# Editing a minibinder against a bacterial nucleotidyl transferase domain protein

The target was a polymerase nucleotidyl transferase domain-containing protein from candidate-phylum bacteria. Its binding site comprised a helix, the neighbouring strands and their loops.

Target sequence: MTYKALSTFSNKIKTQADYIMESTNLVSTLEEFGEVLVHGSYPLDIMYSADIDIVVTAEDIRAVSLNAFKTLIELRQFQKFEYGDFVKFRRENRPQGYIIVLKTTVEDIKWEIEIWFLTSSVKEYNNFQWLKERINASARKKILEAKHLREVTGKTKHQLSSYELYKQILS

Starting 72-residue minibinder: MSESEEKVVALLIALFELFLGLPDVEEFEFDEDEHDGSLIIRIDYENIDPELKERLEELLEEARREFRRARR

The binder laid its first helix against the target's Leu66, Phe69, Lys70, Ile73 and Glu74, while its first strand made backbone hydrogen bonds to the target's Phe81, Tyr83 and Asp85. Every structure and outcome here was computed, and nothing was measured in a laboratory. Each mutant was compared with the reference, the best design up to that point.

## 1. Glutamate 34 to histidine

Glu34, in a binder loop, formed a salt bridge with the target's Lys110. The mutant ranked lower and was set aside. It could not be placed confidently, perhaps because histidine lacked the negative charge that suited the lysine.

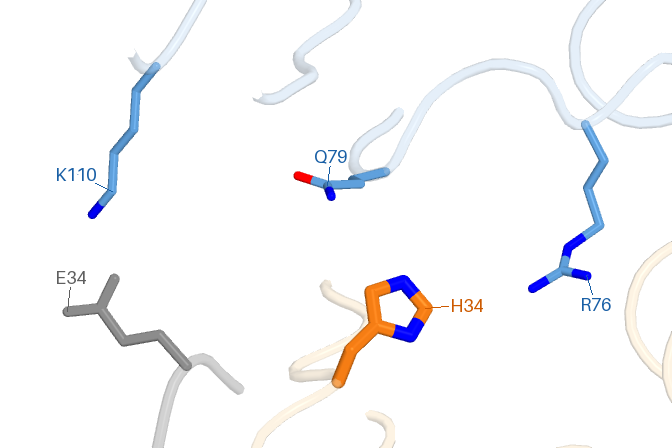
Glutamate 34 (gray) to histidine (orange), laid onto the earlier pose, with the target's Arg76, Gln79 and Lys110 in blue. Throughout, dashed lines are the polar contacts of just the one model drawn; the text follows the consensus of the predictions, so the two can differ.

## 2. Glutamate 5 to isoleucine

Glu5, early in the binder's first helix, had no steady target contact. The edit was predicted to be strongly deleterious, leaving no reliable pose. The contacts did not explain this, although isoleucine generally suits an exposed helix less well than glutamate.

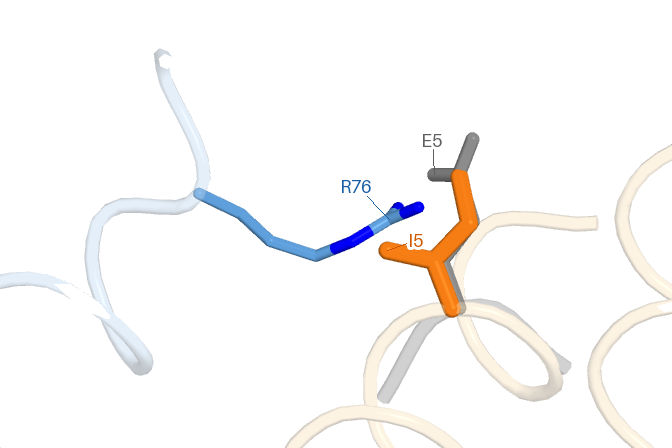
Glutamate 5 to isoleucine, laid onto the earlier pose, near the target's Arg76.

## 3. Phenylalanine 16 to alanine

Phe16, on the same helix, packed against the target's Leu66, Phe69, Lys70 and Tyr83. This edit was predicted to be beneficial, and the mutant became the reference.

Alanine touched only Phe69, and the binder's Phe19 lost the target's Tyr83. In exchange, binder Leu20 reached Tyr83 and made a backbone hydrogen bond to the target's Arg62, while binder Glu5 met the target's Arg76. Removing the ring probably let the helix settle more comfortably.

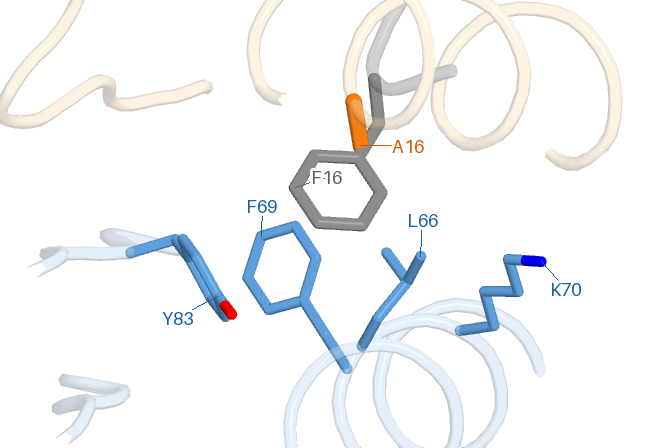
Phenylalanine 16 to alanine, with the target's Leu66, Phe69, Lys70 and Tyr83.

## 4. Glutamate 29 to leucine

On the binder's first strand, Glu29 lay against the target's Lys80 and Glu82, forming a salt bridge with the former while sharing the latter's charge. The mutant ranked far lower, and its placement was uncertain. Leucine removed any repulsion, but a hydrocarbon side chain was probably a poor partner for this charged patch.

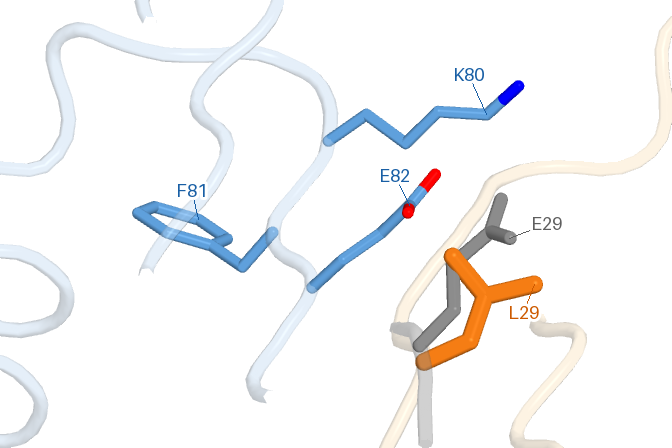
Glutamate 29 to leucine, with the target's Lys80, Phe81 and Glu82.

## 5. Alanine 16 to isoleucine

The binder's Ala16 rested on the target's Phe69. Isoleucine was predicted to be strongly deleterious and gave no dependable pose. Since the larger phenylalanine had been accommodated, size alone seemed insufficient as a reason; branching next to the backbone may have crowded the helix.

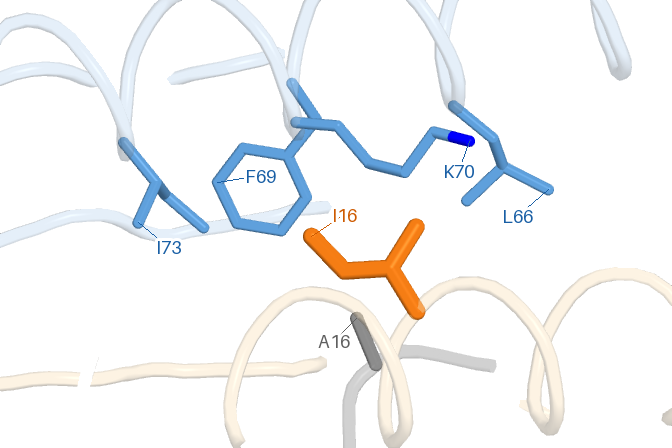
Alanine 16 to isoleucine, with the target's Leu66, Phe69, Lys70 and Ile73.

## 6. Glutamate 26 to lysine

Glu26, on the binder's strand, paired through its backbone with the target's Asp85, packed against Phe86 and Phe89, and formed a salt bridge with Arg91. The mutant ranked higher and was carried forward.

Lysine kept the Asp85 and Phe89 contacts but placed a positive charge near Arg91. That arginine now formed salt bridges with the binder's Glu27 and Asp44, so the change of partners may have outweighed the repulsion.

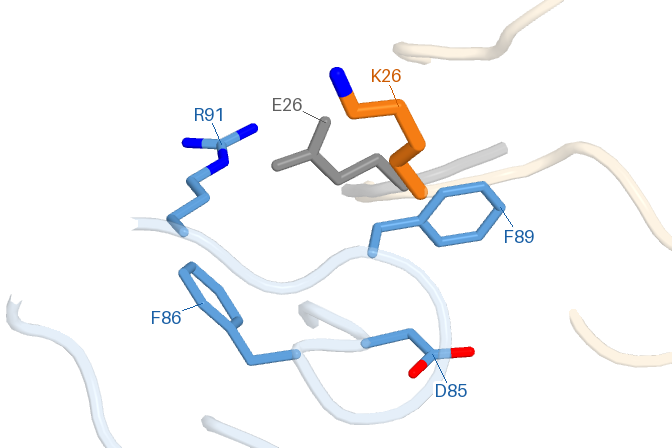
Glutamate 26 to lysine, with the target's Asp85, Phe86, Phe89 and Arg91.

## 7. Leucine 12 to methionine

Leu12, in the binder's first helix, packed against the target's Ile73. Methionine was predicted to be deleterious, so leucine stayed. The new side chain still reached Ile73, and binder Phe30 gained contact with it too. The contacts thus offered no explanation, though ordering a more flexible side chain may have carried a cost.

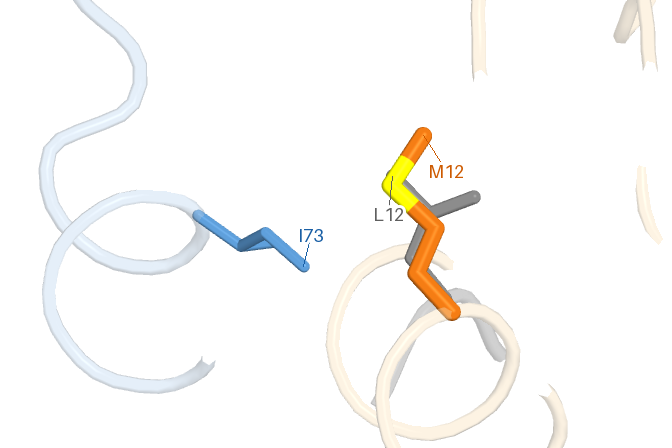
Leucine 12 to methionine, beside the target's Ile73.

## 8. Phenylalanine 28 to leucine

The binder's strand residue Phe28 packed against the target's Phe69 and Tyr83 and paired with the Tyr83 backbone. Leucine ranked higher, giving a new reference.

Only the backbone bond survived at this position. However, binder Leu20 now reached the target's Phe69, and binder Phe30 packed against its Ile73 and Phe81. The smaller side chain apparently let these neighbours close in, although the binder's Val9 lost Ile73 and its Asp44 lost Arg91.

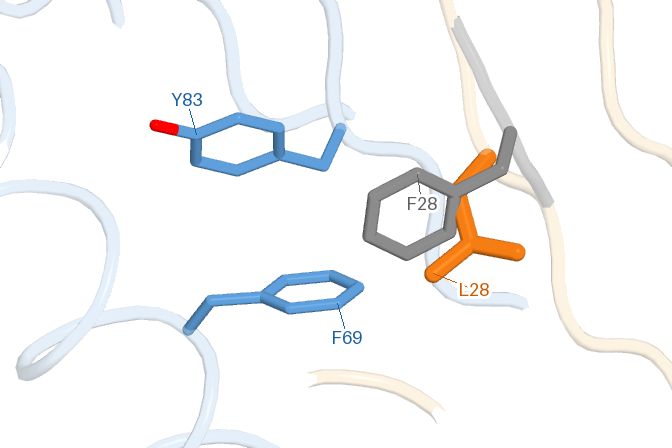
Phenylalanine 28 to leucine, with the target's Phe69 and Tyr83.

## 9. Glutamate 29 to valine

In this reference, the binder's Glu29 showed only an unfavourable closeness to the target's Glu82. The valine mutant ranked lower and was dropped. Valine suits strands, and it packed against the target's Lys80 and Glu82, but like leucine it offered their charges no polar partner, which may explain both results.

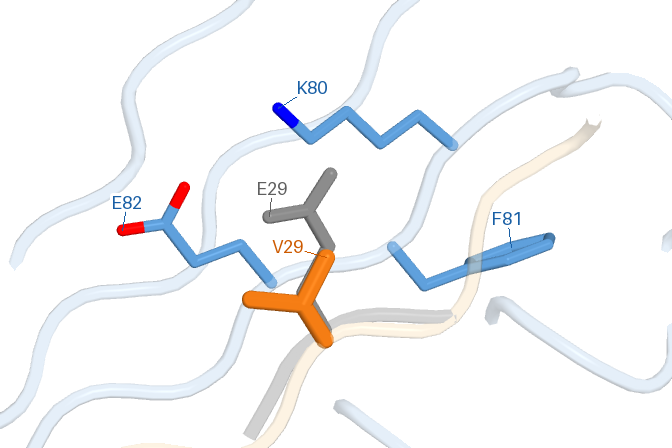
Glutamate 29 to valine, with the target's Lys80, Phe81 and Glu82.

## 10. Lysine 26 to glutamate

The binder's Lys26 paired with the target's Asp85 backbone, rested on Phe89 and sat near the like charge of Arg91. Reverting it was predicted to be deleterious, and lysine was retained. Glutamate restored the Arg91 salt bridge, and binder Glu27 gained the target's Phe86, so the contacts did not account for the ranking. Possibly lysine better balanced this acidic stretch of the binder.

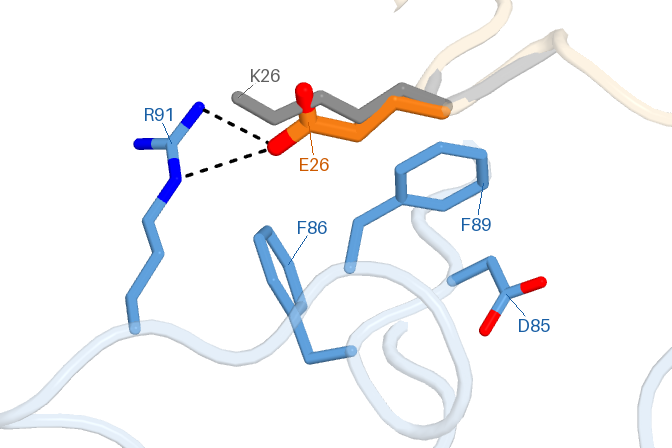
Lysine 26 to glutamate, with the target's Asp85, Phe86, Phe89 and Arg91.

## 11. Phenylalanine 30 to tyrosine

Phe30, on the binder's strand, sat among the target's Phe69, Ile73 and Phe81 and paired with the Phe81 backbone. The mutant ranked far lower, with no trustworthy pose. The added hydroxyl probably found neither room nor a hydrogen-bond partner in this hydrophobic pocket.

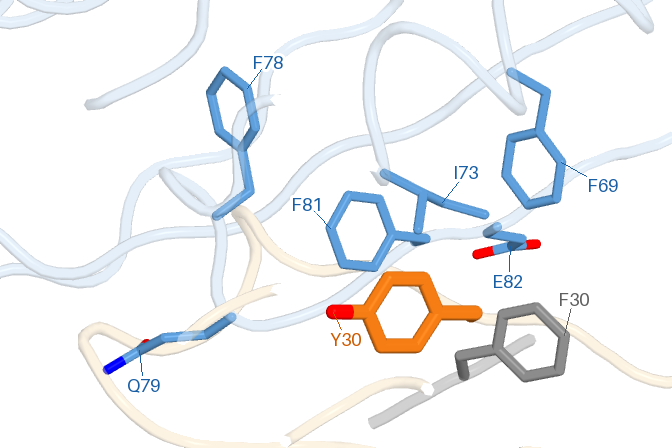
Phenylalanine 30 to tyrosine, laid onto the earlier pose, with target residues including Phe69, Ile73 and Phe81.

## 12. Alanine 16 to asparagine

The binder's Ala16 still touched the target's Phe69. Asparagine was predicted to be strongly deleterious, and the pose became uncertain. It would bring a polar amide to a hydrophobic surface and, like isoleucine, it favours helices less than alanine does; either could have contributed.

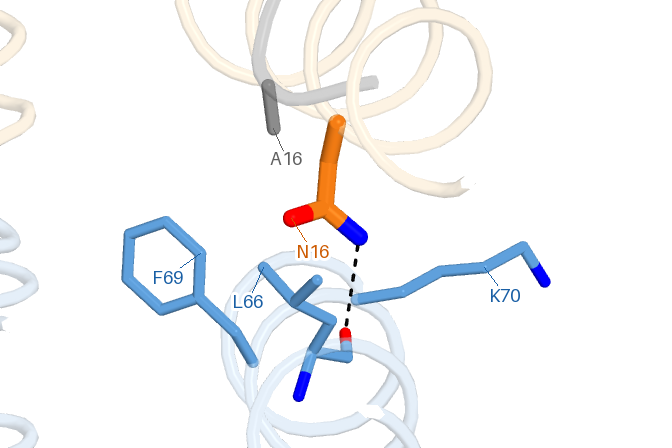
Alanine 16 to asparagine, with the target's Leu66, Phe69 and Lys70.

## 13. Glutamate 17 to proline

Glu17, in the binder's first helix, packed against the target's Lys70 and formed a salt bridge with it. Proline ranked far lower and left the placement unresolved. It removed both the charge and a backbone hydrogen-bond donor, probably distorting the helix; the two effects could not be separated.

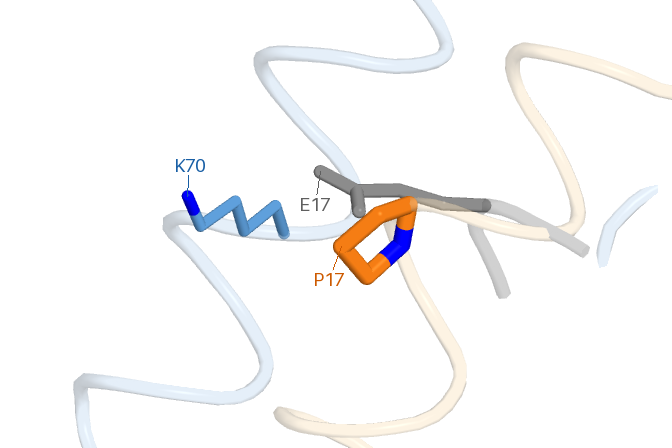
Glutamate 17 to proline, beside the target's Lys70.

## 14. Glutamate 46 to aspartate

From a binder loop, Glu46 leaned on the target's Phe89. The edit was predicted to be deleterious and was not kept. Aspartate preserved the charge but only grazed the ring, suggesting that glutamate's extra methylene supplied useful reach.

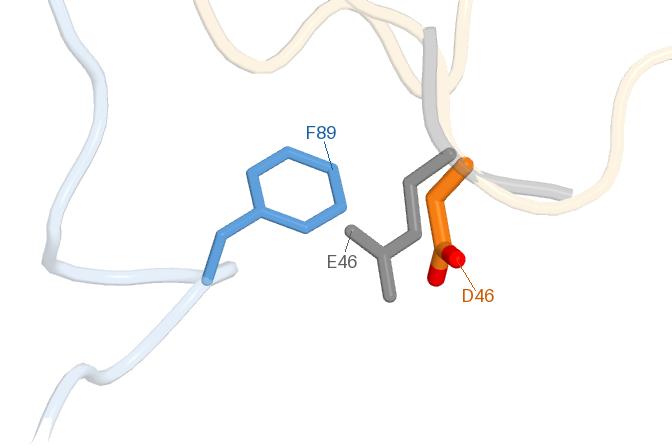
Glutamate 46 to aspartate, beside the target's Phe89.

## 15. Phenylalanine 30 to tryptophan

The binder's Phe30 remained packed among the target's Phe69, Ile73 and Phe81. With tryptophan the design ranked far lower and could not be positioned reliably. Together with tyrosine, this suggested a pocket unable to take a larger, more polar ring.

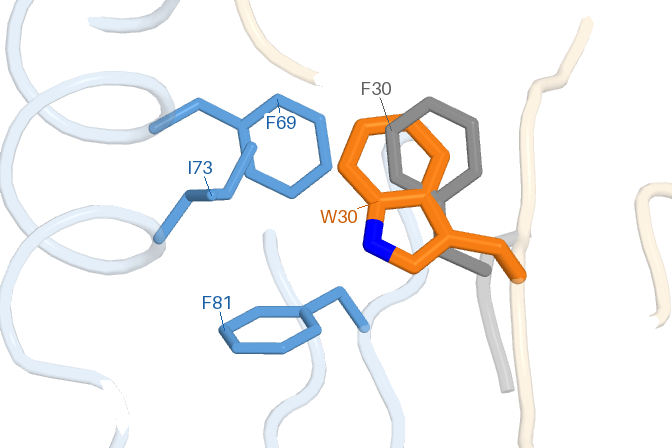
Phenylalanine 30 to tryptophan, with the target's Phe69, Ile73 and Phe81.

## 16. Aspartate 24 to threonine

Asp24, in the loop before the binder's first strand, only brushed the target's Phe89. Threonine was predicted to be beneficial and was adopted. Its contact was just as marginal, so packing did not explain the gain; shedding a negative charge or changing the loop's preferred shape might have helped.

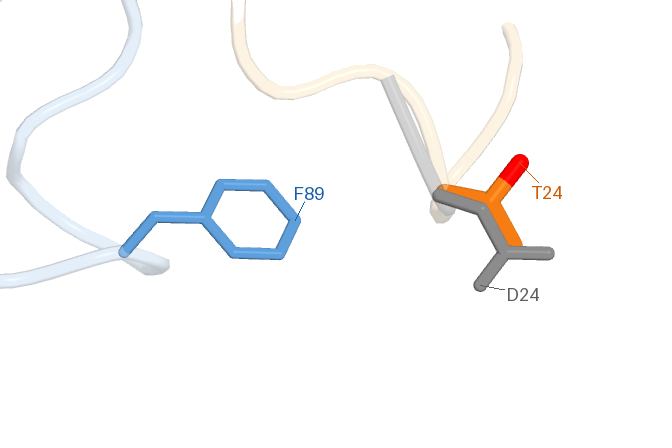
Aspartate 24 to threonine, near the target's Phe89.

## The best design

The best design combined phenylalanine 16 to alanine, aspartate 24 to threonine, glutamate 26 to lysine and phenylalanine 28 to leucine. It ranked far higher than the start, with a confidently predicted interface.

Final sequence: MSESEEKVVALLIALAELFLGLPTVKELEFDEDEHDGSLIIRIDYENIDPELKERLEELLEEARREFRRARR

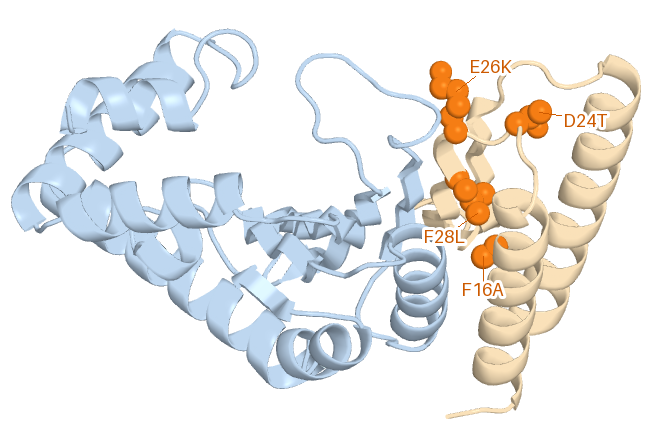
The final complex, with the target pale blue, the binder pale orange and side chains differing from the start as orange spheres.

## What this target wants from a binder

The predictions favoured a strand paired through binder positions 26, 28 and 30 with the target's Asp85, Tyr83 and Phe81, beside a closely fitted hydrophobic core. Binder Phe30 filled the pocket formed by the target's Phe69, Ile73 and Phe81, while Leu12 covered Ile73 and Leu20 covered Leu66, Phe69 and Tyr83. Alanine at 16 and leucine at 28 were preferred to phenylalanine, apparently leaving room for their neighbours.

Around that core, the models favoured glutamates at binder positions 5, 17, 29 and 34, which in the final design faced the target's Arg76, Lys70, Lys80 and Lys110. Near the target's Phe89, they preferred threonine at binder position 24, lysine at 26 and the reach of glutamate at 46.

The predictions argued against enlarging the ring at 30, placing isoleucine or asparagine at 16, putting methionine at 12 or proline at 17, and trading glutamate 5 or 29 for a hydrophobic side chain.